A nanobody against a Smittium prolyl 4-hydroxylase domain protein

The target is a prolyl 4-hydroxylase alpha subunit domain-containing protein from Smittium, or possibly one domain of it: MEEYDGEWPVLNFYGDKSADAVSKSPVLCELAPNQIYTIDNFLTDKQCKDFIKIIETEINRDPEKAQIVPSKKPGYAFRNNYRISYNSTGLASELWHQTGLKKIVSENIKIVGKDPIGLHENIRLYKYSPGQKFGKHYDDHLFNYQGKRTEYTLLIYLNDLEDYISETGTEEATSYPSNPASNKQEKAKNKDLIKKNRSKPSASTPVSSKKSGCGGETVFYSSKPFYQLSVKPKGGMLLLHKHGADCLIHEGRKVAQGIKYVLRSDVLYE

The starting binder is a nanobody of 114 residues: QVQLQESGGGLVQAGGSLRLSCAASGSIVERHMVGWYRQAPGKQREFVAISHRVATIYAGSVKGRFTISRDNAKNTVYLQMNSLEPEDTAVYYCNVKKGSTHYWGQGTQVTVSA

Folding the sequences together gives this model.
Amino acid sequence: MEEYDGEWPVLNFYGDKSADAVSKSPVLCELAPNQIYTIDNFLTDKQCKDFIKIIETEINRDPEKAQIVPSKKPGYAFRNNYRISYNSTGLASELWHQTGLKKIVSENIKIVGKDPIGLHENIRLYKYSPGQKFGKHYDDHLFNYQGKRTEYTLLIYLNDLEDYISETGTEEATSYPSNPASNKQEKAKNKDLIKKNRSKPSASTPVSSKKSGCGGETVFYSSKPFYQLSVKPKGGMLLLHKHGADCLIHEGRKVAQGIKYVLRSDVLYE
Amino acid sequence: QVQLQESGGGLVQAGGSLRLSCAASGSIVERHMVGWYRQAPGKQREFVAISHRVATIYAGSVKGRFTISRDNAKNTVYLQMNSLEPEDTAVYYCNVKKGSTHYWGQGTQVTVSA
């Protein structure tokens, strides 16, 4: 596994004393007990932008190599986003120790008989352009270089998709092609806010069906109990979700507009 | 104390639509998990839809037919219910979860006739 030969963004314990940093304290939310958690304001806007610069620089060295080729094998989820991957025990250590993450996870995200011990050294950086997705799948346990096992997937959303809608980026990604997938995207957007405009607009409250979402949500599906949970990407927000035997099926929904940037690691327990 | 007031329930034929509203006291809707639960006669209360900042959760039985939304300025949560079925007949309760404590409205009856 390749090591990153540049410098990672400087990470501070969330006591960054600038006025902007003080007003955006990390906020933990339990969305589903023992399954799904978010931490708002985990990274600053500057830290997120610095990671995005790394992603763009490294993808642009060889964009074709960076793009995942969807597998045709049975049982493999469709995936066509850009990915770069590096081993960095240094960044994993700084994310764990210098951000307040260790304390938040240790106090709030418990596994009986185990303690959280750090992050996996394999840092994955993702870019999803319009049309790109990661189909329904499960995440399995990983083992680090010391043989310790992961129990949670860690994602950091690096931006709001709405901030990355580009007028000049349309040549690569936003000319809606004449293929059927583009038509489904338009119909999906149309259905987001109004199930059945056919609910008789003259007889019911008009629904603002023309408002488009950017897509790109992380969506979880539970069968027992039966539910669907959708998480909208928000810059600087960390998402933790259980993986392995208790993992919910989930997907990265197709990006309709804007760009989604994500950092991934995983939380080790023992 | 959190006070919740539901409105918008009623009688509707199968395939029809209703929109429920829940007005909350204070500025609570933006900061907490808010949503809708329902209880049919003889059954346990079950969640229907929950909204929190960046997350939306739907019970599988209503996904695609029901839409939760909120207006933070009005401190109000909505449930748009489309393609209603007789099995959706229940008392619908607004809920706010503040910490580990749940606050409930009085409920509004929704009845879907065949």
């Amino acid at each position: 596994m390749e090591e990153y030969d540049g410098e990672w963004p400087v990470l501070n314990f969330y006591g960054d004393k600038s006025a902007d940093a003080v007003s955006k304290s990390p906020v933990l939310c339990e969305l589903a007990p023992n399954q799904i958690y978010t931490i708002d304001n985990f990274l600053t806007d500057k830290q997120c932008k610095d990671f995005i610069k790394i992603i763009e620089t490294e993808i642009n060295r060889d964009p074709e190599k960076a793009q995942i080729v969807p597998s045709k094998k049975p049982g493999y989820a469709f995936r066509n986003n850009y990915r770069i991957s590096y081993n960095s025990t240094g960044l994993a250590s700084e994310l764990w120790h210098q951000t307040g993450l260790k304390k938040i996870v240790s106090e709030n995200i418990k596994i009986v008989g185990k303690d959280p011990i750090g992050l996996h050294e394999n840092i994955r950086l993702y870019k999803y352009s319009p049309g790109q997705k990661f189909g329904k799948h499960y995440d399995d346990h990983l083992f680090n270089y010391q043989g310790k096992r992961t129990e949670y997937t860690l994602l950091i959303y690096l931006n709001d998709l709405e901030d990355y809608i580009s007028e000049t980026g349309t040549e690569e990604a936003t000319s809606y092609p004449s293929n059927p997938a583009s038509n489904k995207q338009e119909k999906a957007k149309n259905k987001d806010l109004i199930k059945k405009n056919r609910s008789k607009p003259s007889a019911s409250t008009p629904v603002s069906s023309k408002k488009s979402g950017c897509g790109g949500e992380t969506v979880f599906y539970s069968s027992k109990p039966f539910y669907q949970l959708s998480v909208k990407p928000k810059g600087g927000m960390l998402l933790l979700h259980k993986h392995g035997a208790d993992c919910l099926i989930h997907e990265g929904r197709k990006v309709a507009q804007g760009i989604k940037y994500v950092l991934r690691s995983d939380v080790l327990y023992e | 104390q959190v006070q919740l007031q539901e409105s918008g329930g009623g009688l509707v034929q199968a395939g029809g639509s209703l929109r429920l509203s829940c007005a909350a006291s204070g500025s609570i809707v933006e900061r907490h998990m808010v949503g809708w639960y329902r209880q049919a006669p003889g059954k346990q209360r079950e969640f229907v839809a929950i909204s929190h900042r960046v997350a939306t959760i739907y019970a599988g039985s209503v996904k695609g037919r029901f839409t939760i939304s909120r207006d933070n300025a009005k401190n109000t949560v909505y449930l748009q219910m489309n393609s209603l079925e007789p099995e959706d007949t229940a008392v619908y309760y607004c809920n706010v979860k503040k910490g580990s404590t749940h606050y409930w409205g009085q409920g509004t009856q929704v009845t879907v006739s065949a």

Residues are numbered sequentially along each chain, not by an antibody scheme. The structures and all changes in binding come from computation, not measurement.

The binder's second complementarity-determining region, CDR2, runs alongside a target strand. Binder residues Val54, Thr56, Tyr58 and Gly60 form backbone hydrogen bonds with target Lys232, Ser230, Gln228 and Phe226, respectively. Binder side chains meet a largely nonpolar patch that includes target Cys29, Leu31, Tyr227 and Leu229, with the charged Asp40 and Lys234 nearby. Each mutant is made from the running best, initially the starting nanobody.

The first mutant is A55L/A59Y. Binder Ala55 rests against target Leu31, while Ala59 only grazes target Phe226 and Tyr227. The pair is predicted to hurt binding severely. No reliable bound arrangement emerges. Leucine may crowd the space beside the paired strands, but the tyrosine could also be responsible.

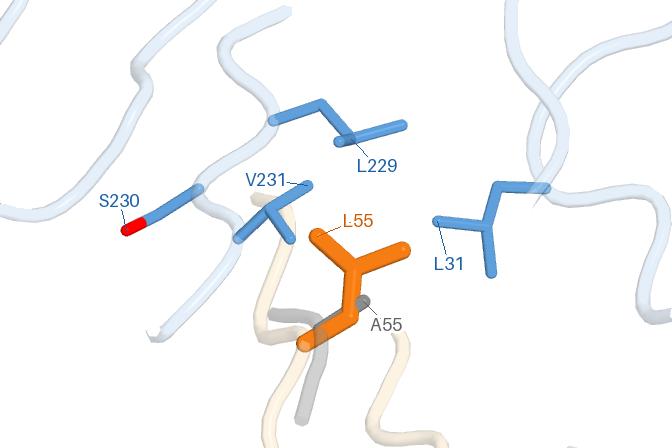
A55L is overlaid on the earlier pose near target Leu31 and Leu229, with the old side chain gray, the new one orange and target residues blue. The close-ups each come from a single predicted structure, whose polar contacts are dashed; some don't hold up in repeat predictions, and the text doesn't count them.

H52Y replaces a binder histidine that lies against target Cys29. According to the model, it likely diminishes binding greatly. The complex can no longer be placed with confidence, perhaps because the larger ring does not fit.

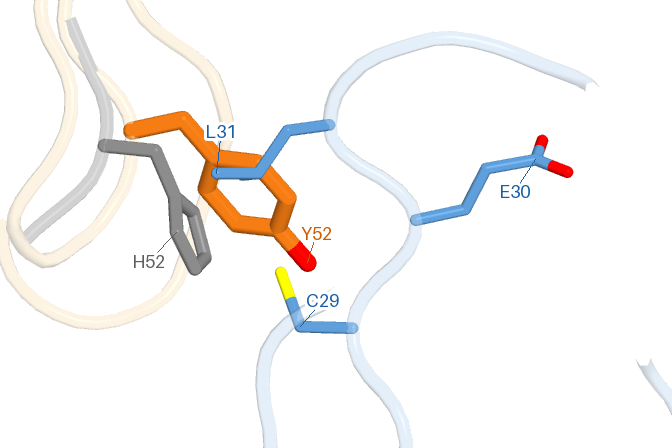
H52Y is shown with target Cys29, Glu30 and Leu31.

R53N/A55P changes binder Arg53, which forms a salt bridge with target Asp40 close to the positive Lys234, along with the alanine on target Leu31. Predicted affinity is badly compromised. The new contacts cannot be established. Proline lacks an amide hydrogen and restricts the backbone, so it may distort the pairing strand.

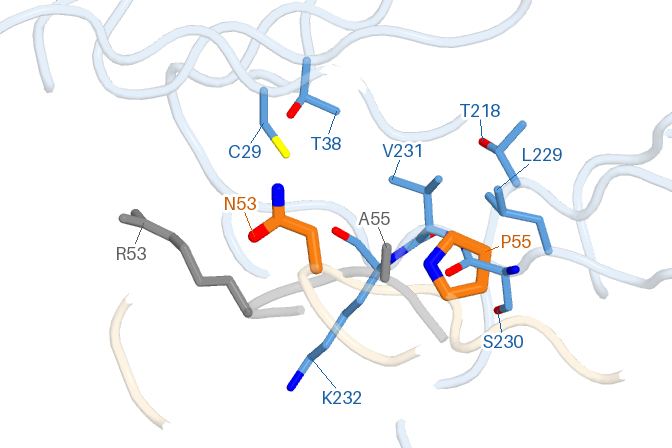
R53N/A55P is overlaid on the earlier pose near target Cys29, Val231 and Lys232.

A55R/I57F enlarges both Ala55 and binder Ile57, which contacts target Tyr227 and Leu229. Versus the running best, this mutant is predicted to be much the weaker binder. It finds no dependable position on the target, plausibly because it forces bulk and charge into a snug, nonpolar space.

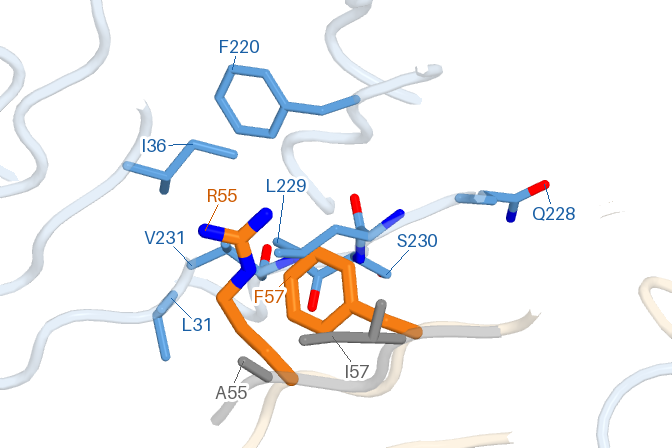
A55R/I57F is overlaid on the earlier pose near target Leu31, Phe220 and Leu229.

R53T/Y58H replaces the salt-bridging arginine and the tyrosine paired with target Gln228. In short, the prediction is little change, and neither edit is kept. Thr53 has no persistent target contact, while His58 retains the backbone bond. The salt bridge appears dispensable, although the two edits could offset each other.

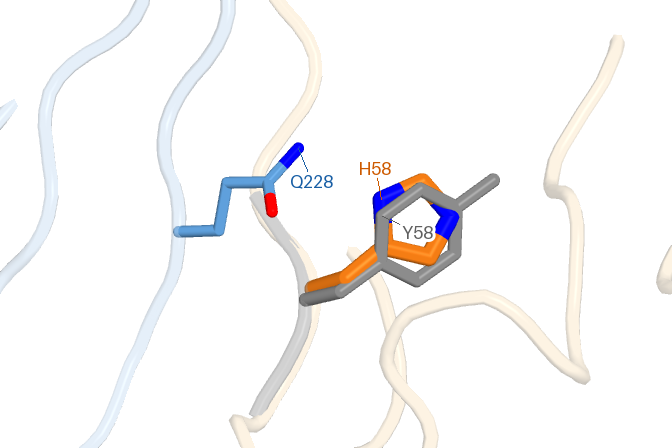
Y58H is shown with target Gln228.

R53S alone removes the arginine from beside target Asp40 and Lys234. Engineered into the running best, it tightens predicted binding and is carried forward. Ser53 only brushes those residues, while binder Met33 and Ile57 gain contact with target Leu31. Relief of repulsion from Lys234, together with closer packing nearby, may outweigh the lost salt bridge.

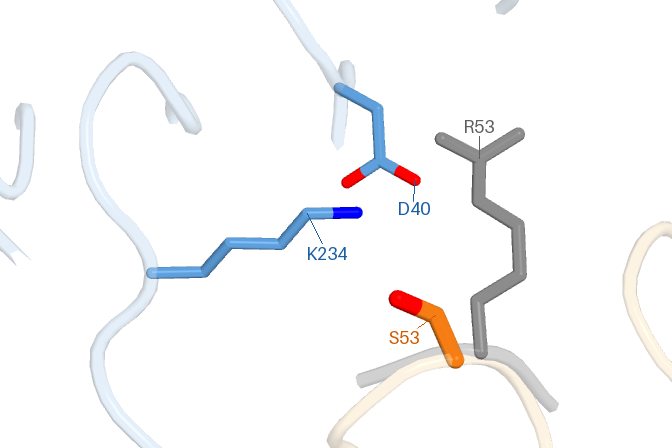
R53S is shown with target Asp40 and Lys234.

T56R/Y58L alters two binder residues whose backbones pair with target Ser230 and Gln228. In the calculation it neither helps nor hurts binding, and it is set aside. Both backbone bonds persist. Binder Lys63 gains a hydrogen bond to target Gln228, but binder Met33 and His52 lose packing against target Leu31, as does Val54 against target Lys232. These changes may cancel.

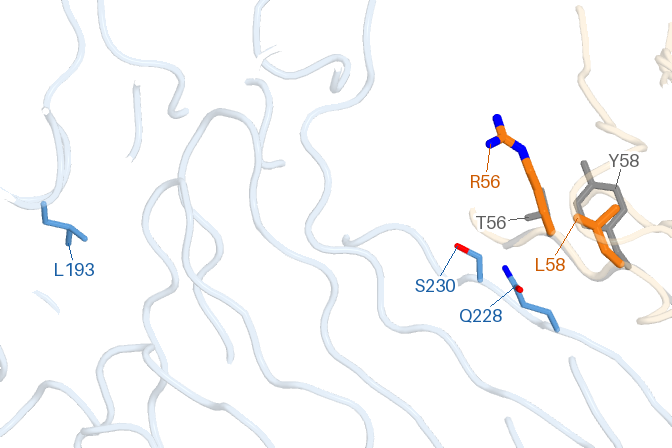
T56R/Y58L is shown with target Leu193, Gln228 and Ser230.

T56V/Y58L edits the same two backbone-paired residues. The model indicates that it likely enhances binding, and it becomes the running best. The backbone bonds hold, Lys63 again bonds to target Gln228, and only Met33 loses packing, against target Leu31. Since both mutants carry Leu58, valine outperforms arginine at 56, perhaps because its branched side chain favors a strand. Leucine's own contribution is not isolated.

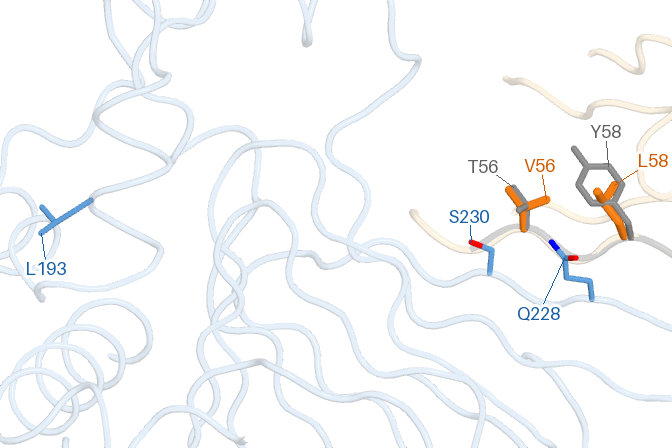
T56V/Y58L is shown with target Leu193, Gln228 and Ser230.

M33H/V54Q changes Met33 in CDR1, now against target Cys29, and Val54, which touches target Lys232, Lys234 and Met237. Predicted affinity is compromised. Gln54 keeps those contacts and adds a hydrogen bond to the Lys232 backbone, but His33 scarcely reaches the target, and binder Lys63 loses its hydrogen bond. Weaker nonpolar packing at 33 is one possible cause.

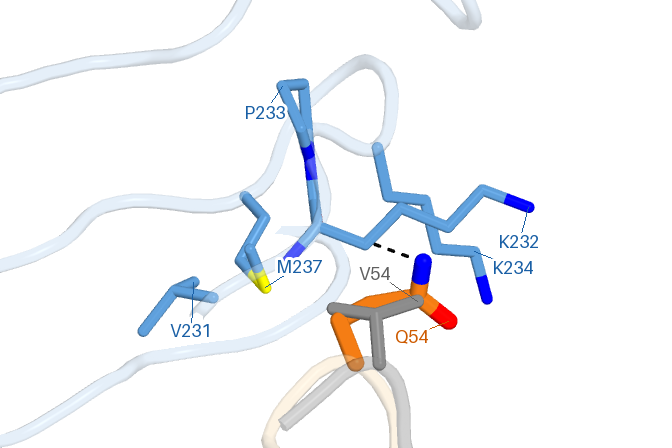
V54Q is shown with target Lys232, Lys234 and Met237.

V54F/L58G enlarges that same valine and strips the side chain from Leu58, opposite target Gln228. Against the running best, this is computed to be a far weaker binder. The backbone bonds survive, but Phe54 no longer packs against target Lys232, and binder Phe47 and His52 lose their hold on target Tyr227 and Cys29. Flexible glycine may loosen the strand, or the large ring may displace it.

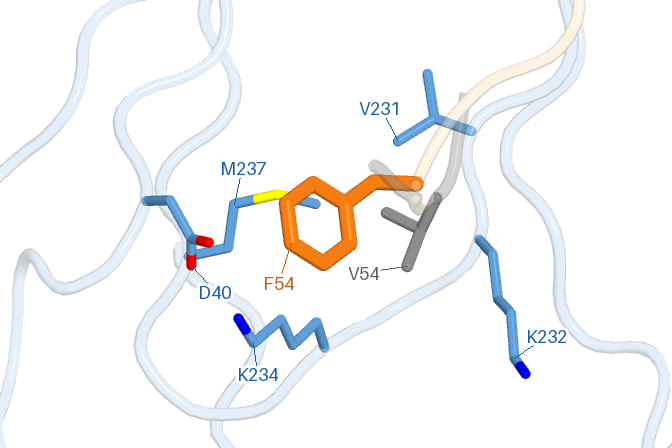
V54F is shown with target Lys232, Lys234 and Met237.

A55L/I57Y changes the binder residues facing target Leu31, Tyr227 and Leu229. The prediction, in brief, is much worse binding. No trustworthy complex results. Overfilling is again a reasonable inference, though neither position is tested alone.

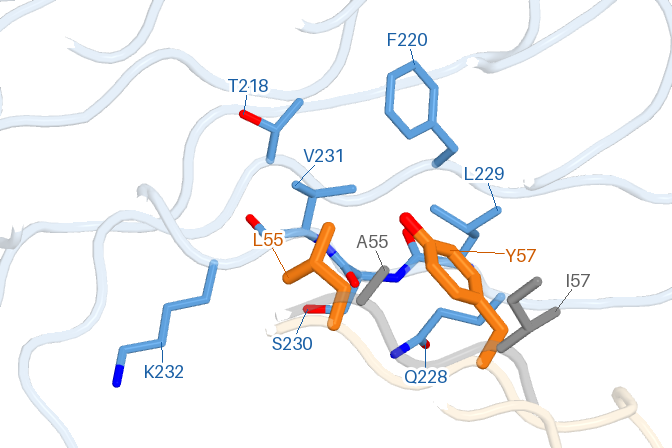
A55L/I57Y is overlaid on the earlier pose near target Phe220, Leu229 and Val231.

M33L replaces the methionine resting on target Cys29. Introduced into the running best, it preserves predicted binding and is not adopted. Leu33 makes the same contact, suggesting that a similarly sized nonpolar side chain suffices.

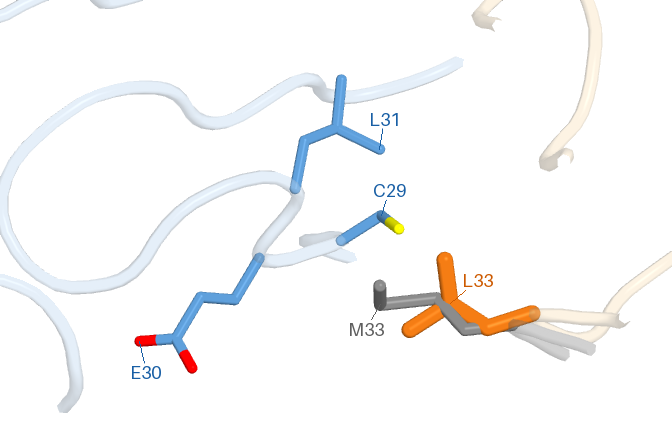
M33L is shown with target Cys29, Glu30 and Leu31.

V54A/A59R shortens the valine against target Lys232, Lys234 and Met237 and lengthens the alanine skimming target Phe226 and Tyr227. The pair is computed to help binding, and both edits are kept. Ala54 retains valine's contacts, while Arg59 remains peripheral. Binder Ser53 gains a hydrogen bond to target Lys234, although binder Lys63 now lies near the like-charged target Arg253. A smaller residue at 54 may let the loop settle closer, but the credit cannot be divided.

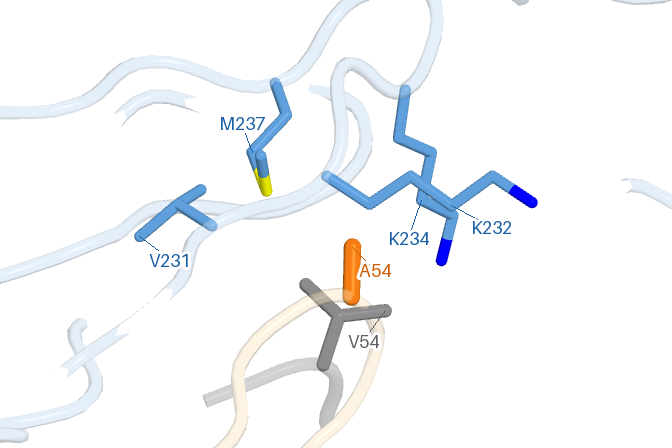
V54A is shown with target Lys232, Lys234 and Met237.

L58S puts a small polar residue in place of the leucine paired with target Gln228. By the model's account, it likely diminishes binding. The backbone bond remains, but binder Phe47 loses contact with target Tyr227, as it does in the Gly58 mutant. A substantial side chain at 58 may support this neighboring packing.

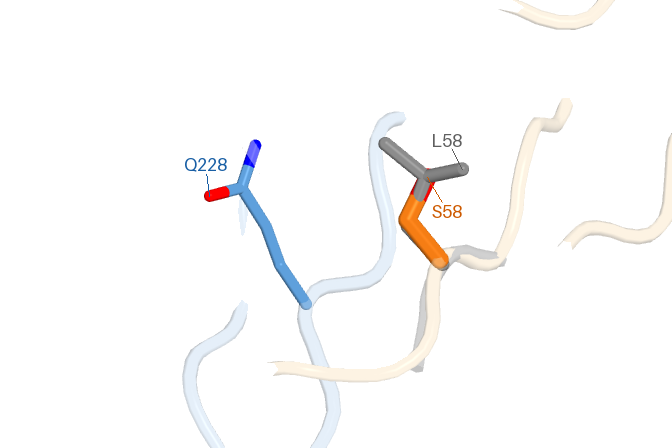
L58S is shown with target Gln228.

A54Q/L58I changes the residues paired with target Lys232 and Gln228. Predicted affinity is essentially unaltered, and the running best stands. Gln54 keeps alanine's contacts and Ile58 adds packing against Gln228. Binder Ser53 loses its bond to target Lys234, while Lys63 is no longer close to target Arg253, so gains and losses may balance.

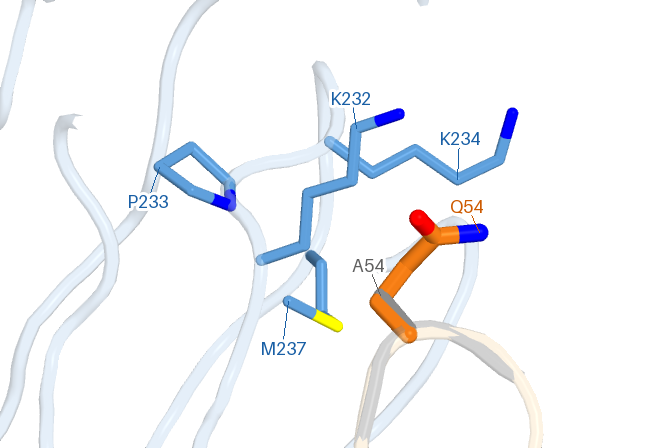
A54Q is shown with target Lys232, Lys234 and Met237.

V56Y replaces the valine whose backbone pairs with target Ser230. The mutant is predicted to bind about as well as the running best and is not retained. Tyr56 keeps the bond and leans on Ser230, and binder Ala55 gains contact with target Val231. There seems to be room for a ring, but the added contacts bring no evident benefit.

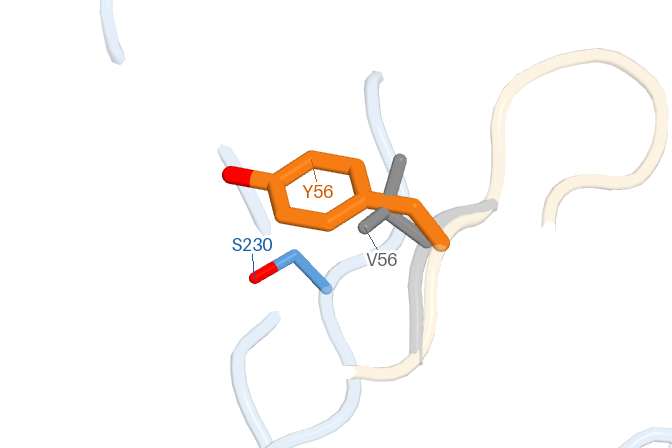
V56Y is shown with target Ser230.

S53N changes the serine that now hydrogen-bonds to target Asp40 and Lys234. Built into the running best, it loosens predicted binding. Asn53 bonds to both partners, yet binder Ala54 loses packing against target Lys234, and Ile57 against target Leu31. The longer side chain may hold the loop slightly away.

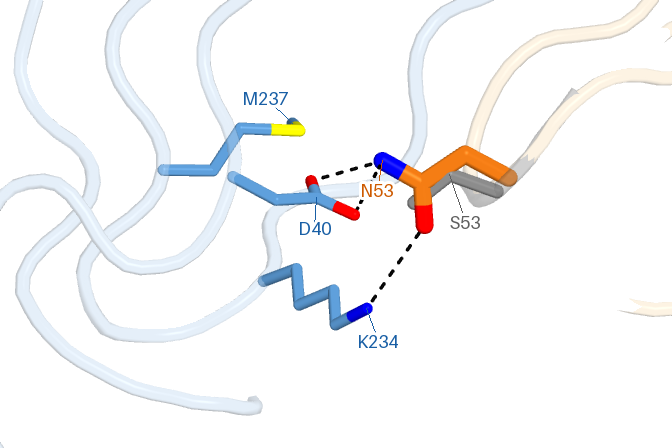
S53N is shown with target Asp40, Lys234 and Met237.

The best design overall carries R53S/V54A/T56V/Y58L/A59R. Its interface is modelled with confidence, and it is predicted to bind far better than the starting nanobody.

Its sequence is: QVQLQESGGGLVQAGGSLRLSCAASGSIVERHMVGWYRQAPGKQREFVAISHSAAVILRGSVKGRFTISRDNAKNTVYLQMNSLEPEDTAVYYCNVKKGSTHYWGQGTQVTVSA

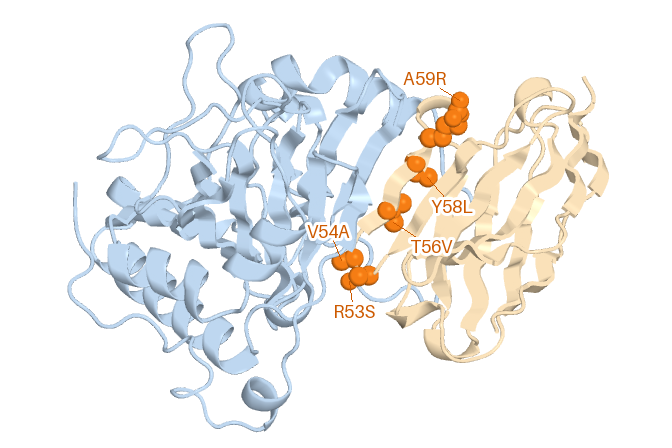
The final complex is shown with the target pale blue, the binder pale orange and the side chains that differ from the start as orange spheres.

For this target, the predictions favor a binder that pairs its backbone at 54, 56, 58 and 60 with the stretch from target Phe226 to Lys232, and covers the nonpolar patch with Phe47, His52, Ala55, Ile57 and methionine or leucine at 33. Beside target Asp40 and Lys234, they prefer a small serine at 53 to arginine or asparagine. Alanine serves at 54, with glutamine apparently tolerated. Valine or tyrosine suits 56, and 58 does well with a sizeable side chain such as leucine or isoleucine. Arginine is accepted at 59, at the edge of the site.

The predictions argue against tyrosine at 52 and very small residues at 58. On the evidence of paired edits only, they also disfavor larger residues or proline at 55, aromatic rings at 57, and possibly histidine at 33 and phenylalanine at 54. Throughout, a close fit of the whole strand appears to matter more than any single salt bridge or added contact.